# Minibinder design against a Spirochaetaceae methylated-DNA--[protein]-cysteine S-methyltransferase

Target sequence: MNPNNVSATVFTHSMKSPIGPLYLAVDRDGAVLRISYTPVHDDLSDFRVEENRYACGELAYQLEEYFQGRLHHFELDVVLEGTDFQMDVWSRVQKIPFGSTMTYGEVAQKVGRKFAAQAVGRAVGINPVPIVIPCHRVVPKSGGLGEYSLSRLDAVRGREIKEFLLELEGVHTGEG

Starting binder: QRFRLGPFDFDFIDSETVRVRSPDGEESLRRLQIRRDADTGDLIYDLRDLDTGIVFRITVPNEQ

Predicted structure:
Amino acid sequence: MNPNNVSATVFTHSMKSPIGPLYLAVDRDGAVLRISYTPVHDDLSDFRVEENRYACGELAYQLEEYFQGRLHHFELDVVLEGTDFQMDVWSRVQKIPFGSTMTYGEVAQKVGRKFAAQAVGRAVGINPVPIVIPCHRVVPKSGGLGEYSLSRLDAVRGREIKEFLLELEGVHTGEG
Amino acid sequence: QRFRLGPFDFDFIDSETVRVRSPDGEESLRRLQIRRDADTGDLIYDLRDLDTGIVFRITVPNEQ
């Protein structure tokens, strides 16, 4: 490392939830950078990482309120960075209200690429801040849950988490 | 008077508020904040969506 180039610091913490541990990462100002369902944050390897419960405190608090059904809208600074297409998709997904869904094709149409439902699926699959950026609200047109493979989740566990989140929000999934 | 920053086409409403036009023609208002990262020296453009509060960040690396 060049002594004149200092790696940016990211503060991390893990919290319990009804869907298992959540692994949180925020920047020095407390802005949310990552939420993960597994302890590995692959894209933070270039940061100085430091455990800090208090830095993640506001994020953890609002997630607790969400899981208790008391919070339907997150009021958090969240910083997103990605390709142009990824940011378009995440910007549109963020606007899907609690208790509502959109299909992959509908999201694709809203970002001006009506035949790009598969690419939307890939973009939501790498959402760095799930739950707060509610990619679980994006579902297939055919019905069912679709995939939920964020944080390297296996397919069974991913569907369990997605089903839980949708049911918490009052969305009937209709699939066993 | 239109500008582009990352994926976002926009025009200024005032000195720090921009109107961003999405590909489907929807518009949103965002606060543009430009700062230099104290740790890296990178130039950071933050676009805070005034409806959702989400910050879309474009980072221009320090050239020095």
């Amino acid at each position: 490392m060049n002594p004149n180039n200092v790696s940016a610091t990211v503060f991390t913490h893990s919290m319990k939830s009804p869907i298992g541990p959540l692994y949180l990462a925020v920047d020095r100002d407390g802005a949310v950078l990552r939420i993960s369902y597994t302890p590995v944050h692959d894209d933070l390897s270039d940061f100085r990482v430091e455990e800090n419960r208090y830095a993640c405190g506001e994020l953890a608090y609002q997630l607790e309120e969400y899981f208790q059904g008391r919070l339907h809208h997150f009021e958090l600074d969240v910083v997103l960075e990605g390709t142009d297409f990824q940011m378009d998709v995440w910007s549109r997904v963020q606007k899907i209200p609690f208790g509502s869904t959109m299909t992959y094709g509908e999201v694709a149409q809203k970002v001006g690429r009506k035949f790009a439902a598969q690419a939307v699926g890939r973009a939501v699959g790498i959402n760095p801040v799930p739950i707060v950026i509610p990619c679980h609200r994006v579902v297939p047109k055919s019905g069912g849950l679709g995939e939920y493979s964020l944080s390297r989740l296996d397919a069974v566990r991913g569907r369990e988490i997605k089903e839980f989140l949708l049911e918490l929000e009052g969305v009937h999934t209709g699939e066993g | 008077q239109r500008f582009r920053l990352g994926p976002f086409d926009f025009d200024f409403i005032d000195s720090e508020t921009v109107r961003v036009r999405s590909p489907d023609g929807e518009e949103s208002l965002r606060r543009l904040q430009i700062r230099r990262d104290a740790d890296t020296g990178d130039l950071i453009y933050d676009l805070r969506d005034l409806d959702t509060g989400i910050v879309f960040r474009i980072t221009v690396p320090n050239e020095q």

All structures and changes in binding described here are predictions, not measurements.

## 1. D39M + V55L + F56N

D39M + V55L + F56N is predicted to be very damaging. In the starting binder, V55 pairs its backbone with target strand residues V78 and L80, F56 rests against target L80 and S91, and loop residue D39 is peripheral. The variant cannot be placed reliably. Replacing a hydrophobic ring with a small amide is a plausible cause, but the substitutions cannot be separated. The start remains the working design.

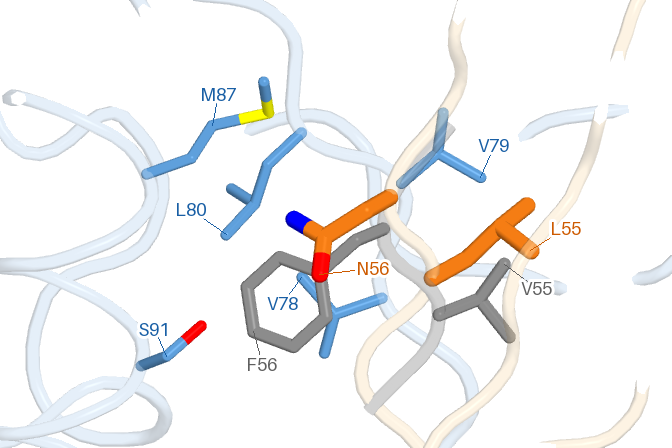
F56N and V55L near target V78, V79, L80, M87 and S91, with old side chains gray, new ones orange and target residues blue. Throughout, dashed lines are the polar contacts of just the one model drawn; the text goes by what most predictions agree on, which may be fewer bonds.

## 2. F8K

F8K is predicted to be tolerated, leaving binding about unchanged. The phenylalanine only grazes target M87 and D88, whereas lysine forms a salt bridge with target D84. However, the binder repositions, losing its P7 contacts and its E26 salt bridge to target K110. Gains and losses may cancel, and F8 stays.

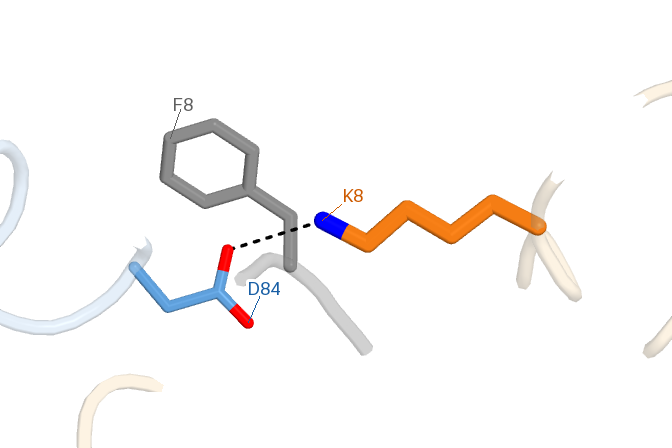
F8K beside target D84, with the old binder laid onto the new pose.

## 3. I13V

With I13V, predicted affinity increases. Neither side chain at this loop position touches the target consistently. Elsewhere, binder P7 gains contact with target D88 and binder F8 with target M87, so the effect may be indirect, though the contacts do not establish a cause. V13 enters the working design.

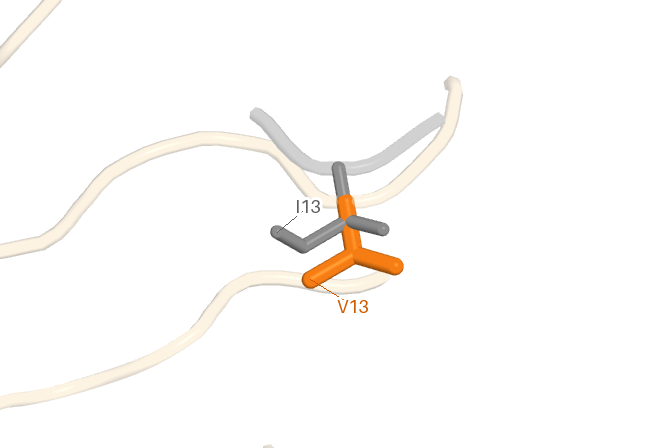
I13V, with no target residue close enough to be drawn.

## 4. G53R

G53R is predicted to diminish binding. Glycine hardly engages the target here. Arginine, on the binder's pairing strand, forms salt bridges with target loop residues E75 and D77 and a backbone hydrogen bond with target V78. But the binder moves, and its P7 and F8 lose contacts with the target helix around M87, which may outweigh the local gain. The substitution is not kept.

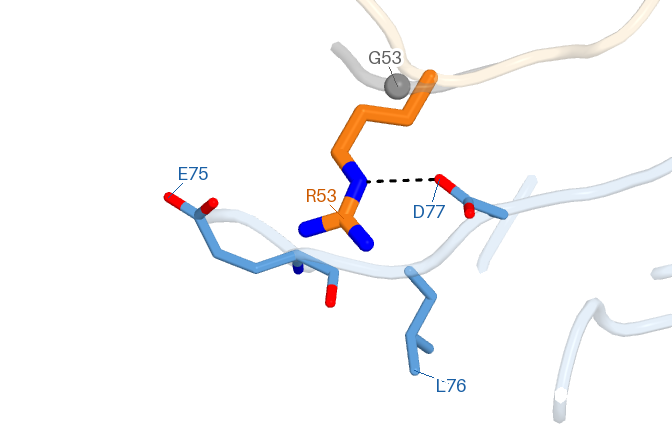
G53R beside target E75, L76 and D77.

## 5. F56W

For F56W, the predicted effect is strongly negative. Binder F56 sits among target L80, M87, W90, S91 and Q94, where a strand meets a helix. Tryptophan gives no dependable model of the complex, perhaps because its larger ring does not fit. F56 stays.

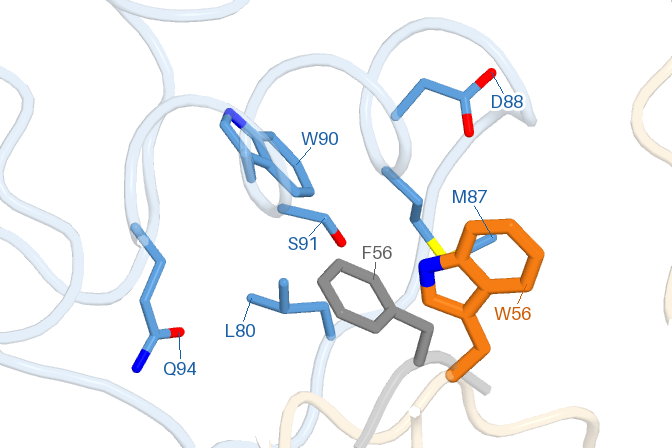
F56W among target L80, M87, D88, W90, S91 and Q94.

## 6. F56M

Predicted affinity decreases sharply with F56M, and again the binding mode is uncertain. Methionine is hydrophobic, but flexible and without a flat face. Together with the tryptophan result, this suggests that the site needs phenylalanine's particular size and shape. The working design is unchanged.

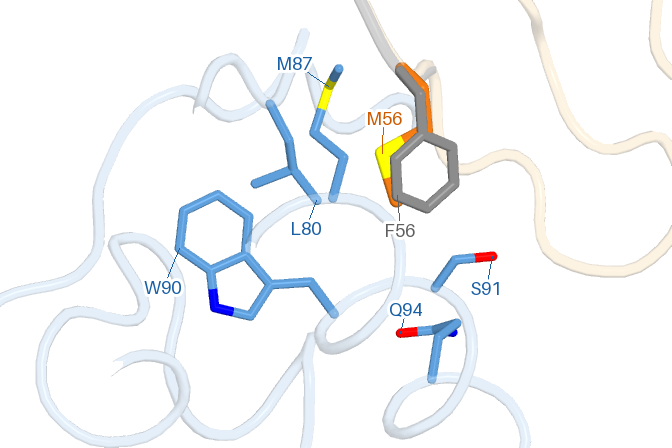
F56M among target L80, M87, W90, S91 and Q94.

## 7. I54V

I54V is predicted to boost binding. Isoleucine on the pairing strand contacts target V78, L80, Q94 and I133, and valine keeps these except Q94. It is shorter but still branched at the β-carbon, a shape that favors strands, so it may fit this largely hydrophobic patch more easily. V54 is carried forward.

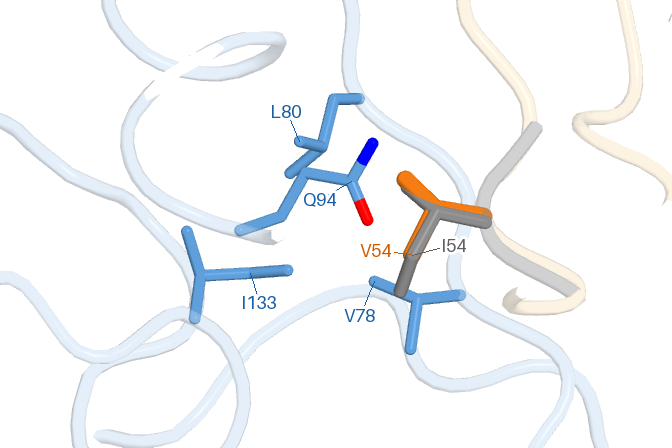
I54V against target V78, L80, Q94 and I133.

## 8. D24E + R30Q + D49E

With D24E + R30Q + D49E, the modelled interaction gets much weaker. In the working design, binder D24 and D49 form salt bridges with target K110 and K95, respectively, and binder R30 hydrogen-bonds to target S91. The variant has no trustworthy placement. Both acids keep their charge, so side-chain reach or the loss of arginine may matter, but no single cause is isolated. None is kept.

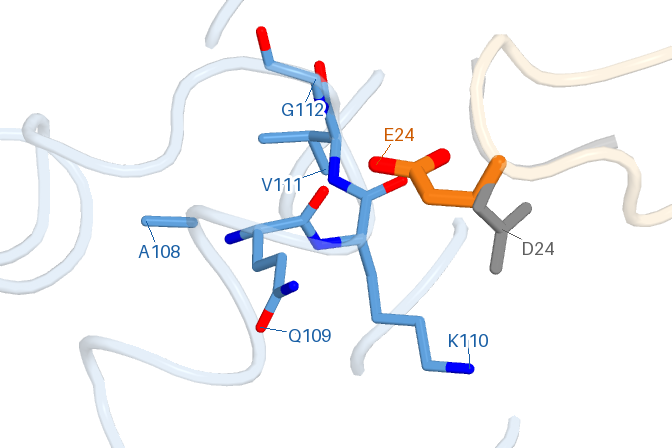
D24E near target A108, Q109, K110, V111 and G112, with the variant laid onto the earlier design's pose.

## 9. P23R + E26D + I58F

P23R + E26D + I58F is predicted to be advantageous. Binder P23 lies against target V111 and G112, which arginine only brushes, and the shorter D26 loosens the link to target K110. F58 contacts target M87, as isoleucine does. A broader surface against methionine could help, as could a new salt bridge between binder D39 and target R28, but the contacts do not clearly explain the gain. All three join the working design.

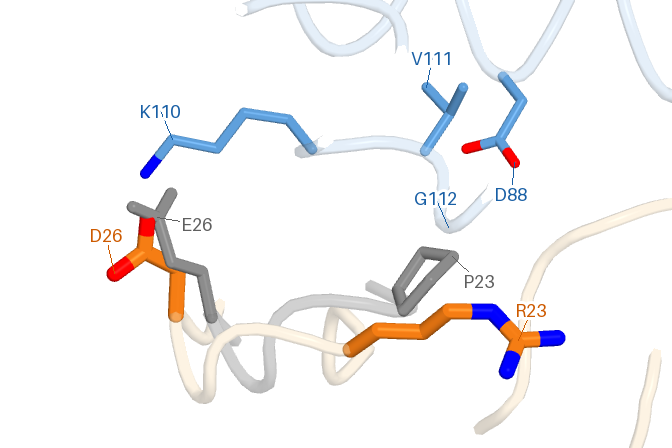
P23R and E26D near target D88, K110, V111 and G112.

## 10. V54F

V54F is predicted to diminish binding greatly. The ring reaches target V78 and V132 but gives up valine's contact with target L80, and binder F8 loses target M87. A bulky side chain probably cannot sit where valine does. V54 stays.

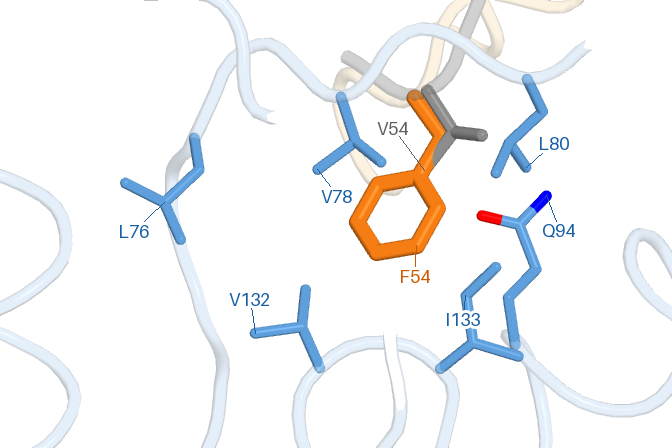
V54F among target L76, V78, L80, Q94, V132 and I133.

## 11. F8L + F56Q

The predicted effect of F8L + F56Q is severely negative. Both binder phenylalanines contact target M87 and S91, with F56 also touching L80, and without them no convincing complex emerges. Given the earlier results at these positions, polar glutamine at 56 is the likelier cause, although it is not tested alone. Both substitutions are discarded.

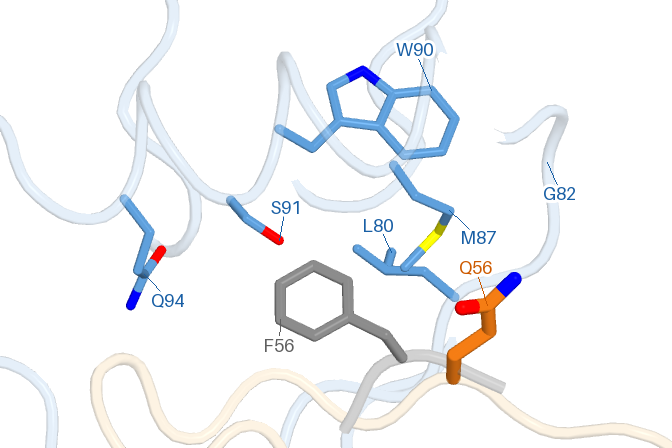
F56Q among target L80, G82, M87, W90, S91 and Q94.

## 12. G53R + V55T

With G53R + V55T, the modelled interaction gets stronger. Binder R53 forms a salt bridge with target D77, lies along L76, and hydrogen-bonds to the backbone of E75 and V78. T55, β-branched like valine, preserves the backbone pairing with target V78 and L80 and the contact with V79. Binder V54 and F56 regain target V78 and W90, respectively, while binder D39 loses its salt bridge.

Unlike in variant 4, the binder stays in place. Either T55 or the substitutions adopted since then could account for the difference. Both are carried forward.

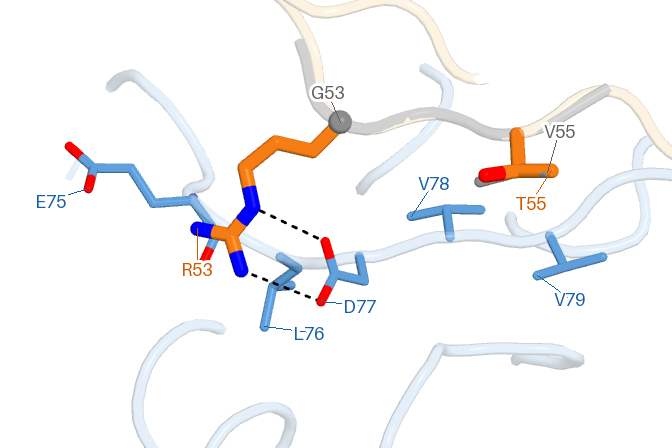
G53R and V55T along target E75, L76, D77, V78 and V79.

## 13. V54Y

V54Y is predicted to be highly damaging. Tyrosine hydrogen-bonds to the backbone of target V132 but, like phenylalanine, loses target L80. Binder D26, R30 and D49 also lose their polar links to target K110, S91 and K95, and R30 approaches the like-charged K95. The new hydrogen bond apparently cannot offset the ring's poor fit, so V54 is retained.

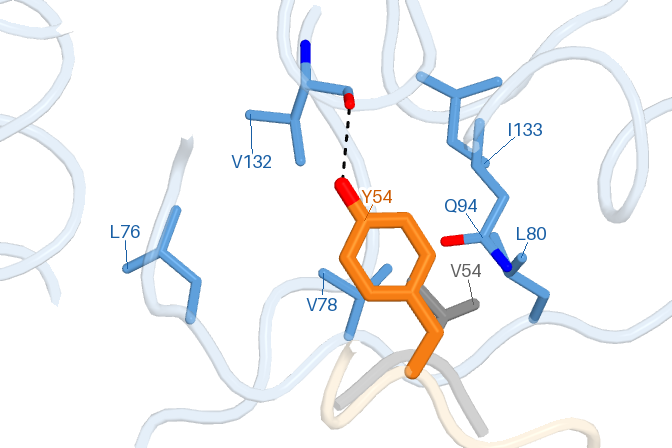
V54Y among target L76, V78, L80, Q94, V132 and I133.

## 14. R53L

Predicted affinity decreases steeply with R53L. Leucine touches only target E75, giving up arginine's salt bridge and hydrogen bonds. The binder moves, its R48 loses target D77, and its V54 leaves target V78 and L80. In this background, arginine seems to anchor the strand at an acidic loop that leucine cannot complement. R53 stays.

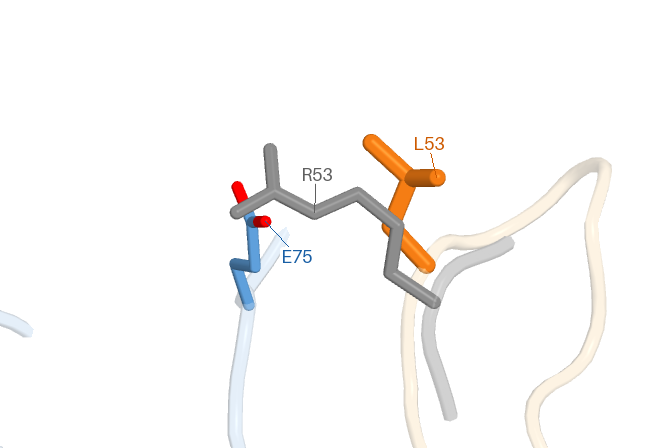
R53L beside target E75, with the old binder laid onto the new pose.

## 15. P7M

With P7M, the modelled interaction gets weaker. Methionine keeps proline's contacts with target helix residues D84 and D88 and adds F85, but binder T59 loses a backbone hydrogen bond to target E81. That loss, or greater flexibility in the binder loop, may outweigh the added contact. P7 is retained.

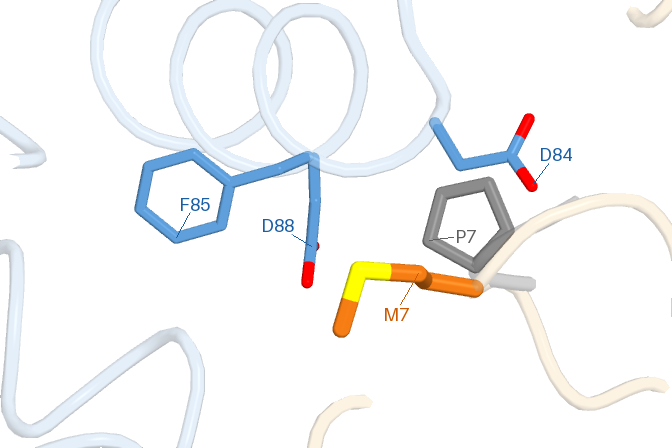
P7M beside target D84, F85 and D88.

## 16. V54L

V54L is predicted to diminish binding substantially. Leucine keeps target V78, L80 and Q94 but loses I133. Binder T52 and T59 lose hydrogen bonds to target Q94 and E81, and binder F56 loses target W90. Leucine branches farther from the backbone than valine or isoleucine, which may unsettle the strand. The working design keeps V54.

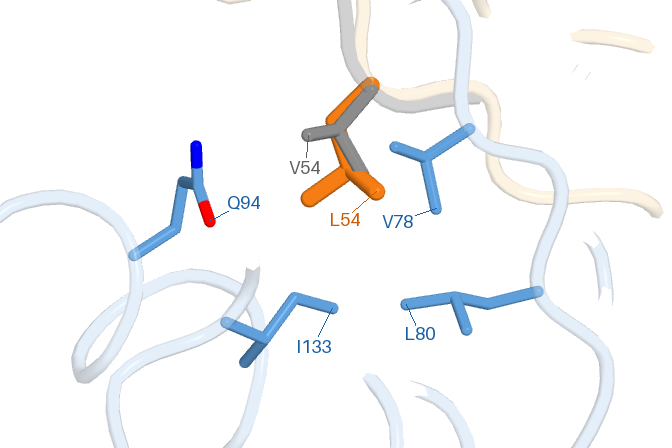
V54L against target V78, L80, Q94 and I133.

## The resulting design

The best design overall is variant 12, carrying I13V + P23R + E26D + G53R + I54V + V55T + I58F. It is predicted to bind far better than the start, and its interface is modelled with confidence.

Final binder: QRFRLGPFDFDFVDSETVRVRSRDGDESLRRLQIRRDADTGDLIYDLRDLDTRVTFRFTVPNEQ

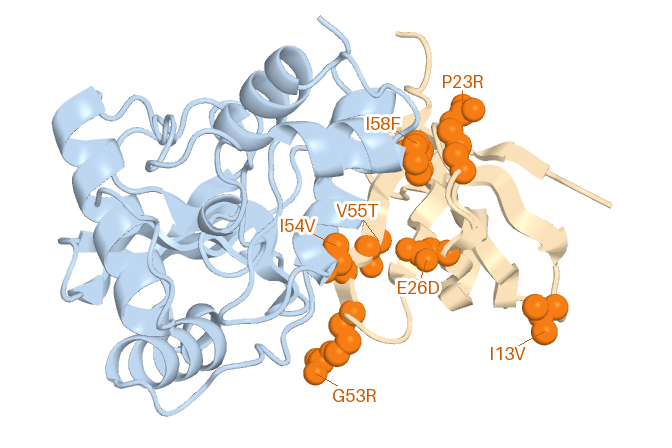
The whole final complex, with the target pale blue, the binder pale orange and the side chains that differ from the start as orange spheres.

## What this target wants from a binder

The predictions favor a binder strand, residues 53 to 59, paired with target V78 to E81. Binder position 54 does best with small, β-branched valine against target V78, L80 and I133. Position 56 favors phenylalanine between target L80 and the helix bearing M87, W90 and S91. Valine or threonine at 55 supports the pairing, and F58 contacts target M87, though its own contribution is unresolved. Arginine at 53 suits the acidic target loop around D77, with a benefit that depends on the rest of the binder.

Around this core, the favored model has binder P7 against target D84 and D88, and complementary charges: binder D24 and D26 with target K110, binder D49 with target K95, and binder R48 with target D77. Binder R30, T52 and T59 hydrogen-bond to target S91, Q94 and E81, respectively. These polar side chains are not tested individually.

The predictions argue against aromatic rings or leucine at binder position 54, any tested replacement for F56, leucine at 53 and methionine at 7. They also disfavor new local contacts that come at the expense of the strand pairing or the hydrophobic fit beside it.